Nanobody design against an OmpA family protein

A glutamate near the end of the target chain offers a negative charge between a short loop and a stretch of strand surface. The target is an OmpA family protein from Streptosporangiaceae, possibly a single domain of it, and the binder is a 117-residue nanobody. All complexes here are models, and all binding outcomes are predicted from them rather than measured.

Target sequence: MRRHVLAALPVVAALIGPTPAAEVPDANLREAVLDLTLTVEPLQTETGDGPLTKITISSDVLFAFDRAALTPVAARHLAGIAERLRTATGTVRVDGYTDAKGTNAYNAALSRRRAESVKQELDRILGGTPAIVASGHGEADPVAPNTKGGKDDPAGRAKNRRVVIRFES

Starting nanobody: DVQLVESGGGVVQPGGSLRLSCVASGYTISDSNHGWYRQAPGKEREKVAHIDQTGKTNYADSAKGRFTISRDESKNTVYLQMNSLRPEDTAAYYCRAADLPRFKLYWGQGTLVTVSS

Structure prediction before any mutation:
Amino acid sequence: MRRHVLAALPVVAALIGPTPAAEVPDANLREAVLDLTLTVEPLQTETGDGPLTKITISSDVLFAFDRAALTPVAARHLAGIAERLRTATGTVRVDGYTDAKGTNAYNAALSRRRAESVKQELDRILGGTPAIVASGHGEADPVAPNTKGGKDDPAGRAKNRRVVIRFES
Amino acid sequence: DVQLVESGGGVVQPGGSLRLSCVASGYTISDSNHGWYRQAPGKEREKVAHIDQTGKTNYADSAKGRFTISRDESKNTVYLQMNSLRPEDTAAYYCRAADLPRFKLYWGQGTLVTVSS
């Protein structure tokens, strides 16, 4: 039995902490895999309501930590979104959000700058049509808890760090 | 409690004019896109006119040159000026708001327009 080779993902366990040397039953391994799978979040999601579309993008895909400048990966993501927006009827909204770490004022400013960066890149690709309105909301309107039972909830915080693009087609 | 209340419908002769009003409450119209739609008996509801947050307008081919959508933010009201009315314009007219911040559509109750001799 190669329990030490099960730690063949100890790079993940070593980044979190040392993997126990104790024998790991097969049921515990499956629970760990399922737990990891359940915490994996989509980087971009889309929902619709009739002619309305809402695209949510993880800020972690678009920006480096604590920055509002777009990453090179962000440019590719936004090019795809821009193609969707070419057929939009009317104004497009870009809304930035943060998790609850940091002050309200800091988060409002960061989210506004992030939404403005997204707007600027979309305007560059689209040539200024359709019109885009950008706003920052800081930690308002969480989509998941930032804490759970008084403890930090990194998965919830990750969901809250987002840019939301809303439009009508 | 968003509401859209249409008014200004009525009976008018061909070639006449009407102005429809859509008074919005529970939200600020500058935050939303608005449209006028119509439904004649036995037909599907169709878009007539649209105005976005920046004031940019778009019209169905059947309405171009005759109808004008506008808004007055101080009165929280959207308008449809209908000129050179034809019998084919007879329908119930509905105001619609696309409230992007709330991610919701809102409809008014409708106002009846009848164009006949």

Numbering is sequential along each chain. At the start, that glutamate, E168, forms a salt bridge with binder R96 and hydrogen bonds with binder N33 and H50. CDR2 meets the target's T89–T91 loop. In CDR3, L100 and P101 rest against target R93, while F103 and L105 cover the target segment from G48 to K54. Each design is made from the running best and compared with it.

The first design makes P101L in CDR3, and predicted affinity is higher. Proline touches only target R93, whereas leucine keeps that contact and reaches target H137. The longer nonpolar side chain probably covers more of this surface. P101L is carried forward.

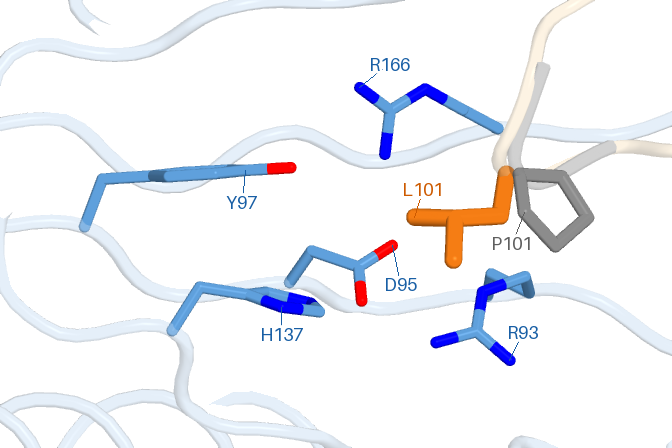
P101L near target R93 and H137, with the old side chain gray, the new one orange and target residues blue. These views use one predicted model apiece and draw its polar contacts as dashes; the discussion ignores those that don't recur across predictions.

With K56R in CDR2, predicted affinity is about the same. Lysine only grazes target T129, while arginine hydrogen-bonds to it and to the G128 backbone. Binder N33 also trades its bond to target E168 for one to the T91 backbone. The new bonds bring no clear gain, and the edit is not kept.

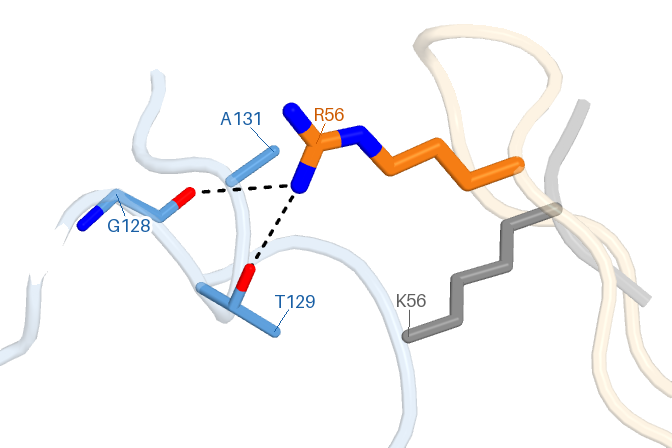
K56R beside target G128, T129 and A131.

Combining L101P, R102K and F103M in CDR3 lowers predicted affinity. Proline gives up target H137, and position 102 has no lasting contact with either side chain. Methionine loses target G48 and D49 but adds R166. Undoing the earlier leucine gain is a plausible cause, though these edits are not separated here.

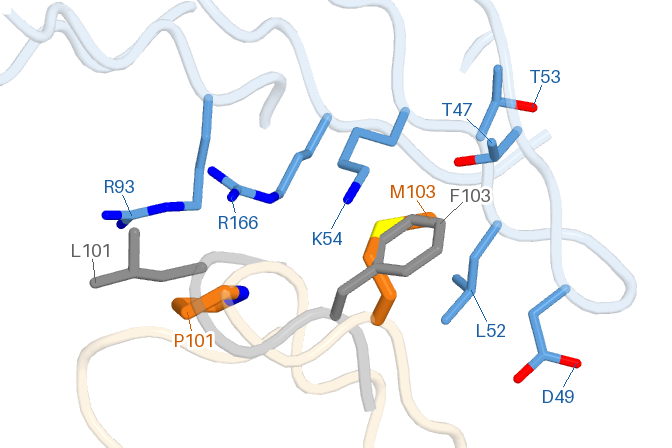
F103M and L101P with target L52, K54, R93 and R166.

Q53M, K56R and N58Y together raise predicted affinity. Methionine keeps the backbone hydrogen bond to target T91 and extends to V133. Arginine bonds to the target's G128 backbone and lies against A131, while tyrosine makes no stable contact. Binder N33 and H50 lose their bonds to target E168, with N33 turning to T91. No single edit can be credited, and all three enter the running best.

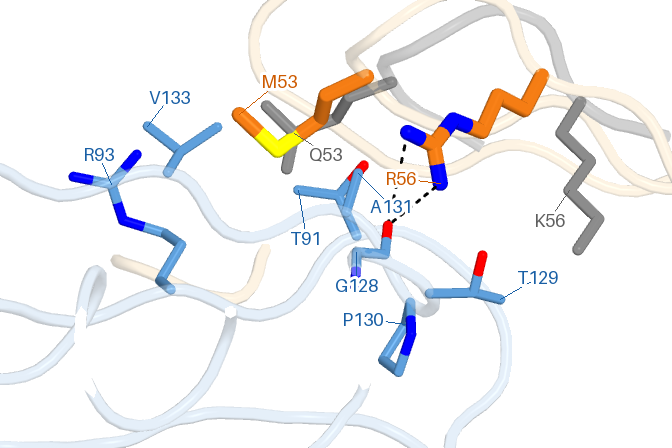
Q53M and K56R near target T91, G128, A131 and V133.

T54S in CDR2 leaves predicted affinity essentially unchanged. Without threonine's methyl group, packing against target A131 fades to a light touch, and binder D52 loses a hydrogen bond to target T91. Neither loss seems to matter much, and threonine stays.

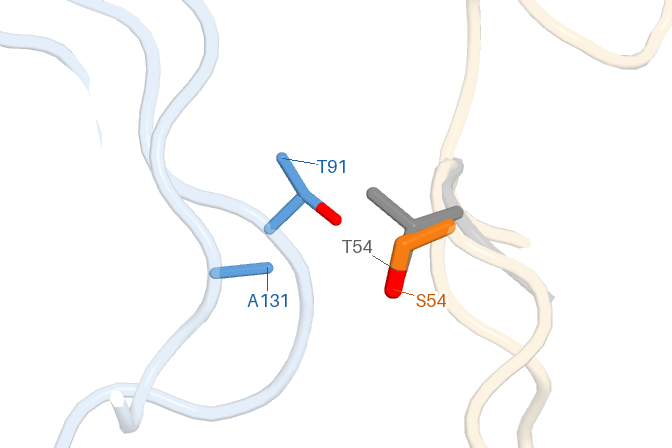
T54S beside target T91 and A131.

For D52S, T54L and R96S together, predicted affinity is far lower. Serine at 52 preserves the contacts with target G90 and T91, and leucine shifts from target A131 to T91 and V133. Serine at 96 cannot replace the salt bridge to target E168, and binder M53 loses its backbone bond to T91. The missing charge pair is a likely contributor, but it is not tested alone.

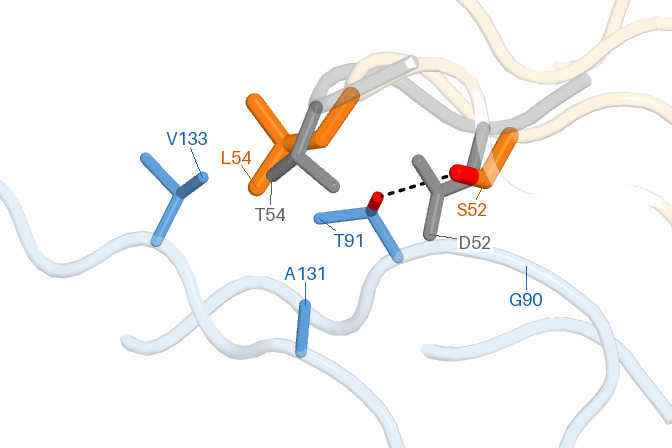
D52S and T54L near target G90, T91, A131 and V133.

Predicted affinity falls with N33S in CDR1. Asparagine lies against target G90 and T91 and bonds to the T91 backbone, whereas serine merely brushes E168. Binder M53 and R56 also lose their hydrogen bonds, suggesting that position 33 helps seat CDR2.

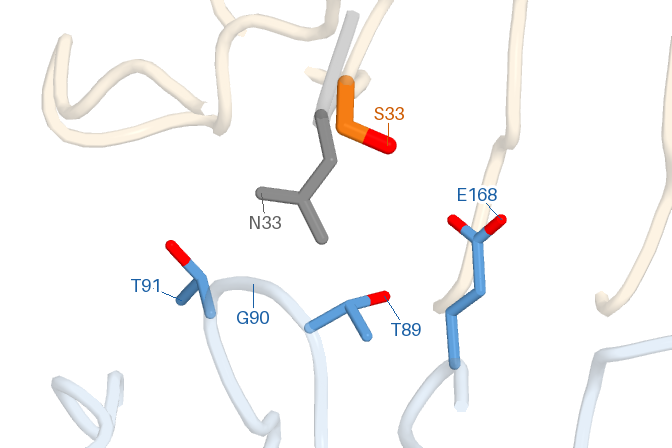
N33S with target G90, T91 and E168.

N33D, at the same position, gives higher predicted affinity. Aspartate keeps the bond to the target's T91 backbone and adds one to its side chain, although binder D52 loses its own bond to T91. A carboxylate seems well suited to accepting hydrogen bonds from both parts of this threonine. The edit joins the running best.

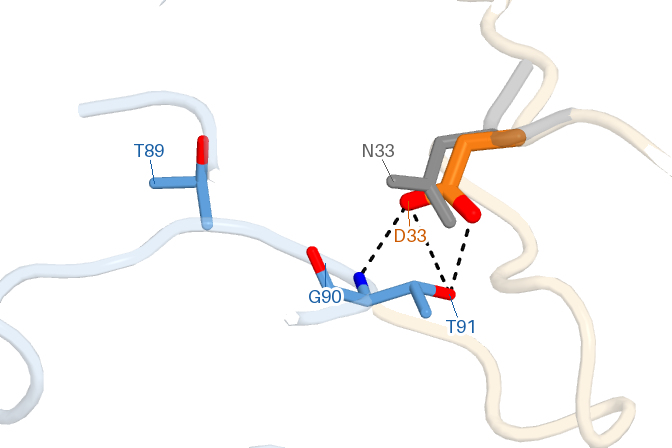
N33D beside target T89, G90 and T91.

Under D33T, predicted affinity is lower. Threonine retains the bond to the target's T91 backbone and touches G90, but loses the side-chain bond. Binder L100 also slips from target T91 to V92. The backbone bond alone appears insufficient to match aspartate.

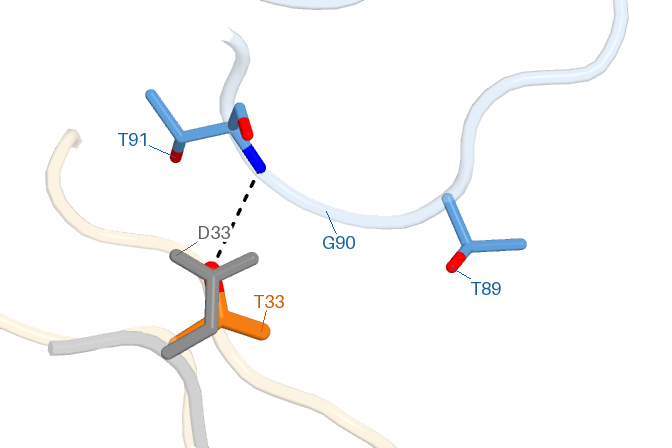
D33T beside target T89, G90 and T91.

The reversion M53Q makes little difference to predicted affinity. Glutamine loses target V133 but keeps the packing and backbone bond at T91. Methionine's extra reach therefore seems dispensable here, though it stays in the running best.

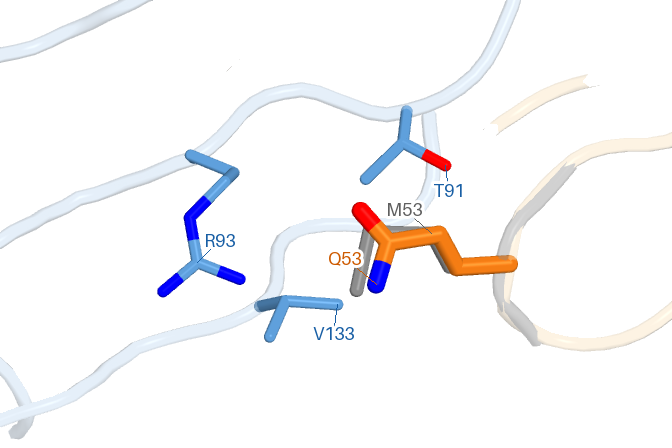
M53Q near target T91, R93 and V133.

D33Y brings predicted affinity down. Tyrosine hydrogen-bonds to target E168 and the T89 backbone, and packs against G90 and T91. It gives up aspartate's bonds to T91, however, and the new contacts apparently do not compensate.

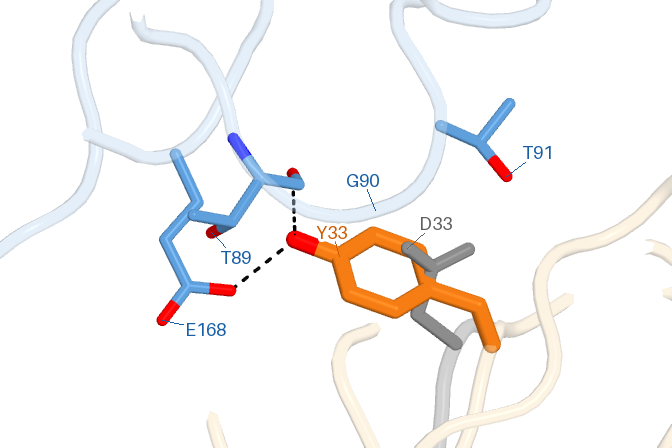
D33Y with target T89, G90, T91 and E168.

Predicted affinity holds steady with A98V in CDR3. Alanine only skims target E168, and the larger valine adds just a glancing contact with target L52. Alanine is retained.

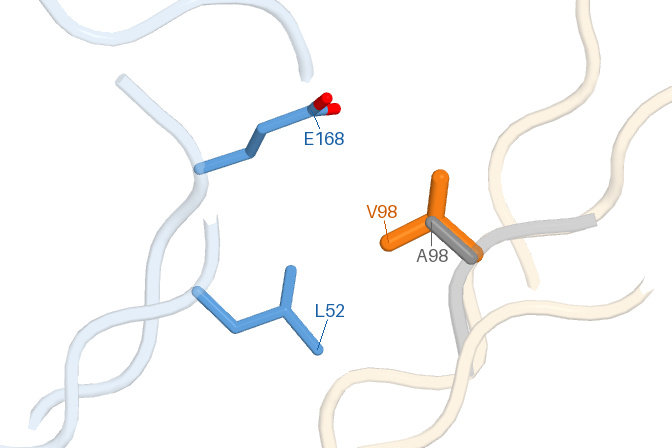
A98V near target L52 and E168.

With L101D, predicted affinity drops. Aspartate forms a salt bridge with target R93, but loses H137 and brings its negative charge close to target D95. Repulsion and lost packing probably outweigh the new charge pair.

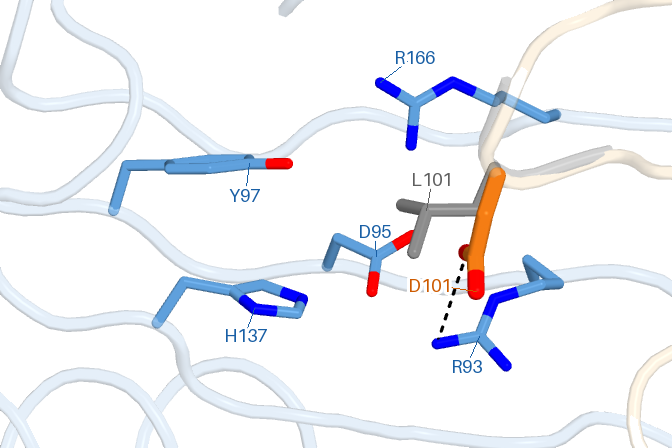
L101D among target R93, D95 and H137.

T54V yields much the same predicted affinity. Valine has threonine's branched shape and rests on target A131 in the same way, so the hydroxyl appears unimportant. The edit is not carried forward.

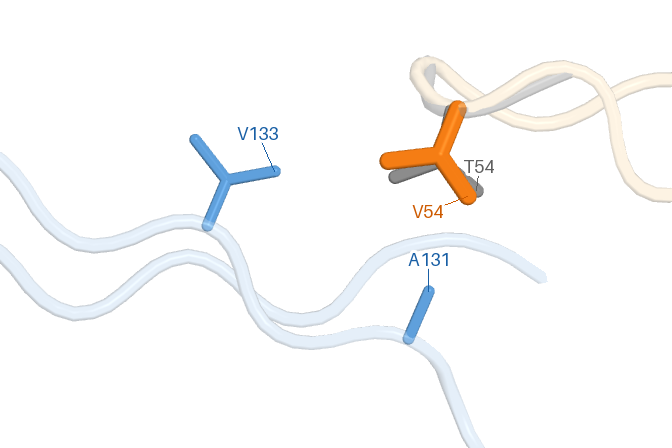
T54V beside target A131 and V133.

The design with D33N, D52I and F103I has far lower predicted affinity. The original side chains engage the target's G90–T91 loop and G48–K54 segment, but the edited binder has no reliable modelled placement. Its contacts therefore cannot explain the drop or divide it among the edits.

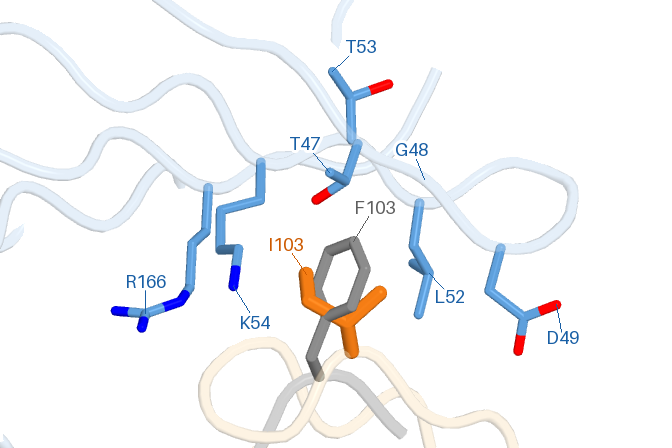
F103I with target G48, D49, L52, T53 and K54.

H50L in CDR2 produces no clear change in predicted affinity. Histidine touches target G90, whereas leucine touches T89 and binder D33 picks up G90. The loop stays covered either way, and histidine remains.

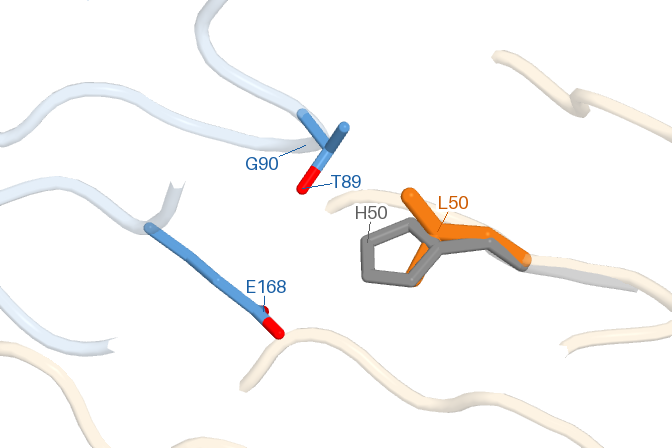
H50L near target T89, G90 and E168.

For F103M alone, predicted affinity is comparable to the running best. Methionine keeps target L52, T53 and K54, exchanging G48 and D49 for R166. An aromatic ring seems unnecessary, which suggests this edit was not behind the earlier CDR3 combination's loss. Phenylalanine stays.

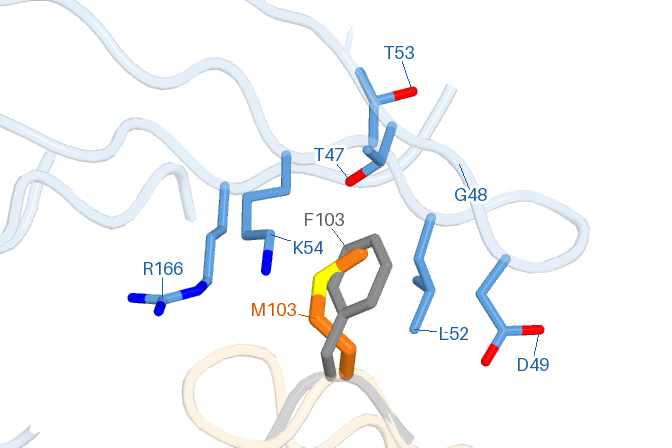
F103M with target D49, L52, T53, K54 and R166.

The best design overall carries N33D, Q53M, K56R, N58Y and P101L. Its predicted affinity is far higher than the starting nanobody's, and its interface is modelled with confidence.

Final nanobody: DVQLVESGGGVVQPGGSLRLSCVASGYTISDSDHGWYRQAPGKEREKVAHIDMTGRTYYADSAKGRFTISRDESKNTVYLQMNSLRPEDTAAYYCRAADLLRFKLYWGQGTLVTVSS

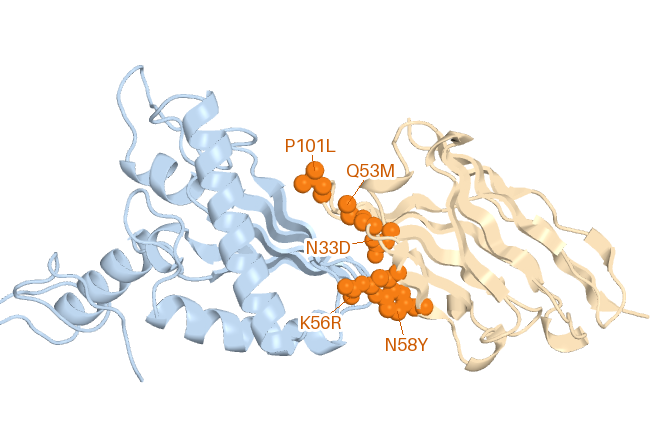
The whole final complex, with the target pale blue, the binder pale orange and side chains that differ from the start as orange spheres.

The predictions favor a binder that holds target T91 through hydrogen bonds and covers the neighboring strands with nonpolar side chains. Binder position 33 does best with aspartate, which engages both the backbone and side chain of T91; asparagine does less well, and serine, threonine and tyrosine are best avoided. Position 101 favors leucine across target R93 and H137, over proline or an aspartate close to target D95. Position 103 accepts a large nonpolar side chain, phenylalanine or methionine, over target L52–K54.

Binder R96, paired with target E168, and D52, against the target loop, are prudent to keep, although each is changed only in combinations. Binder L100 and L105 supply further packing but are untested. Positions 50, 53, 54, 56 and 98 tolerate the single edits tried, with no clear gain in predicted affinity from an added contact.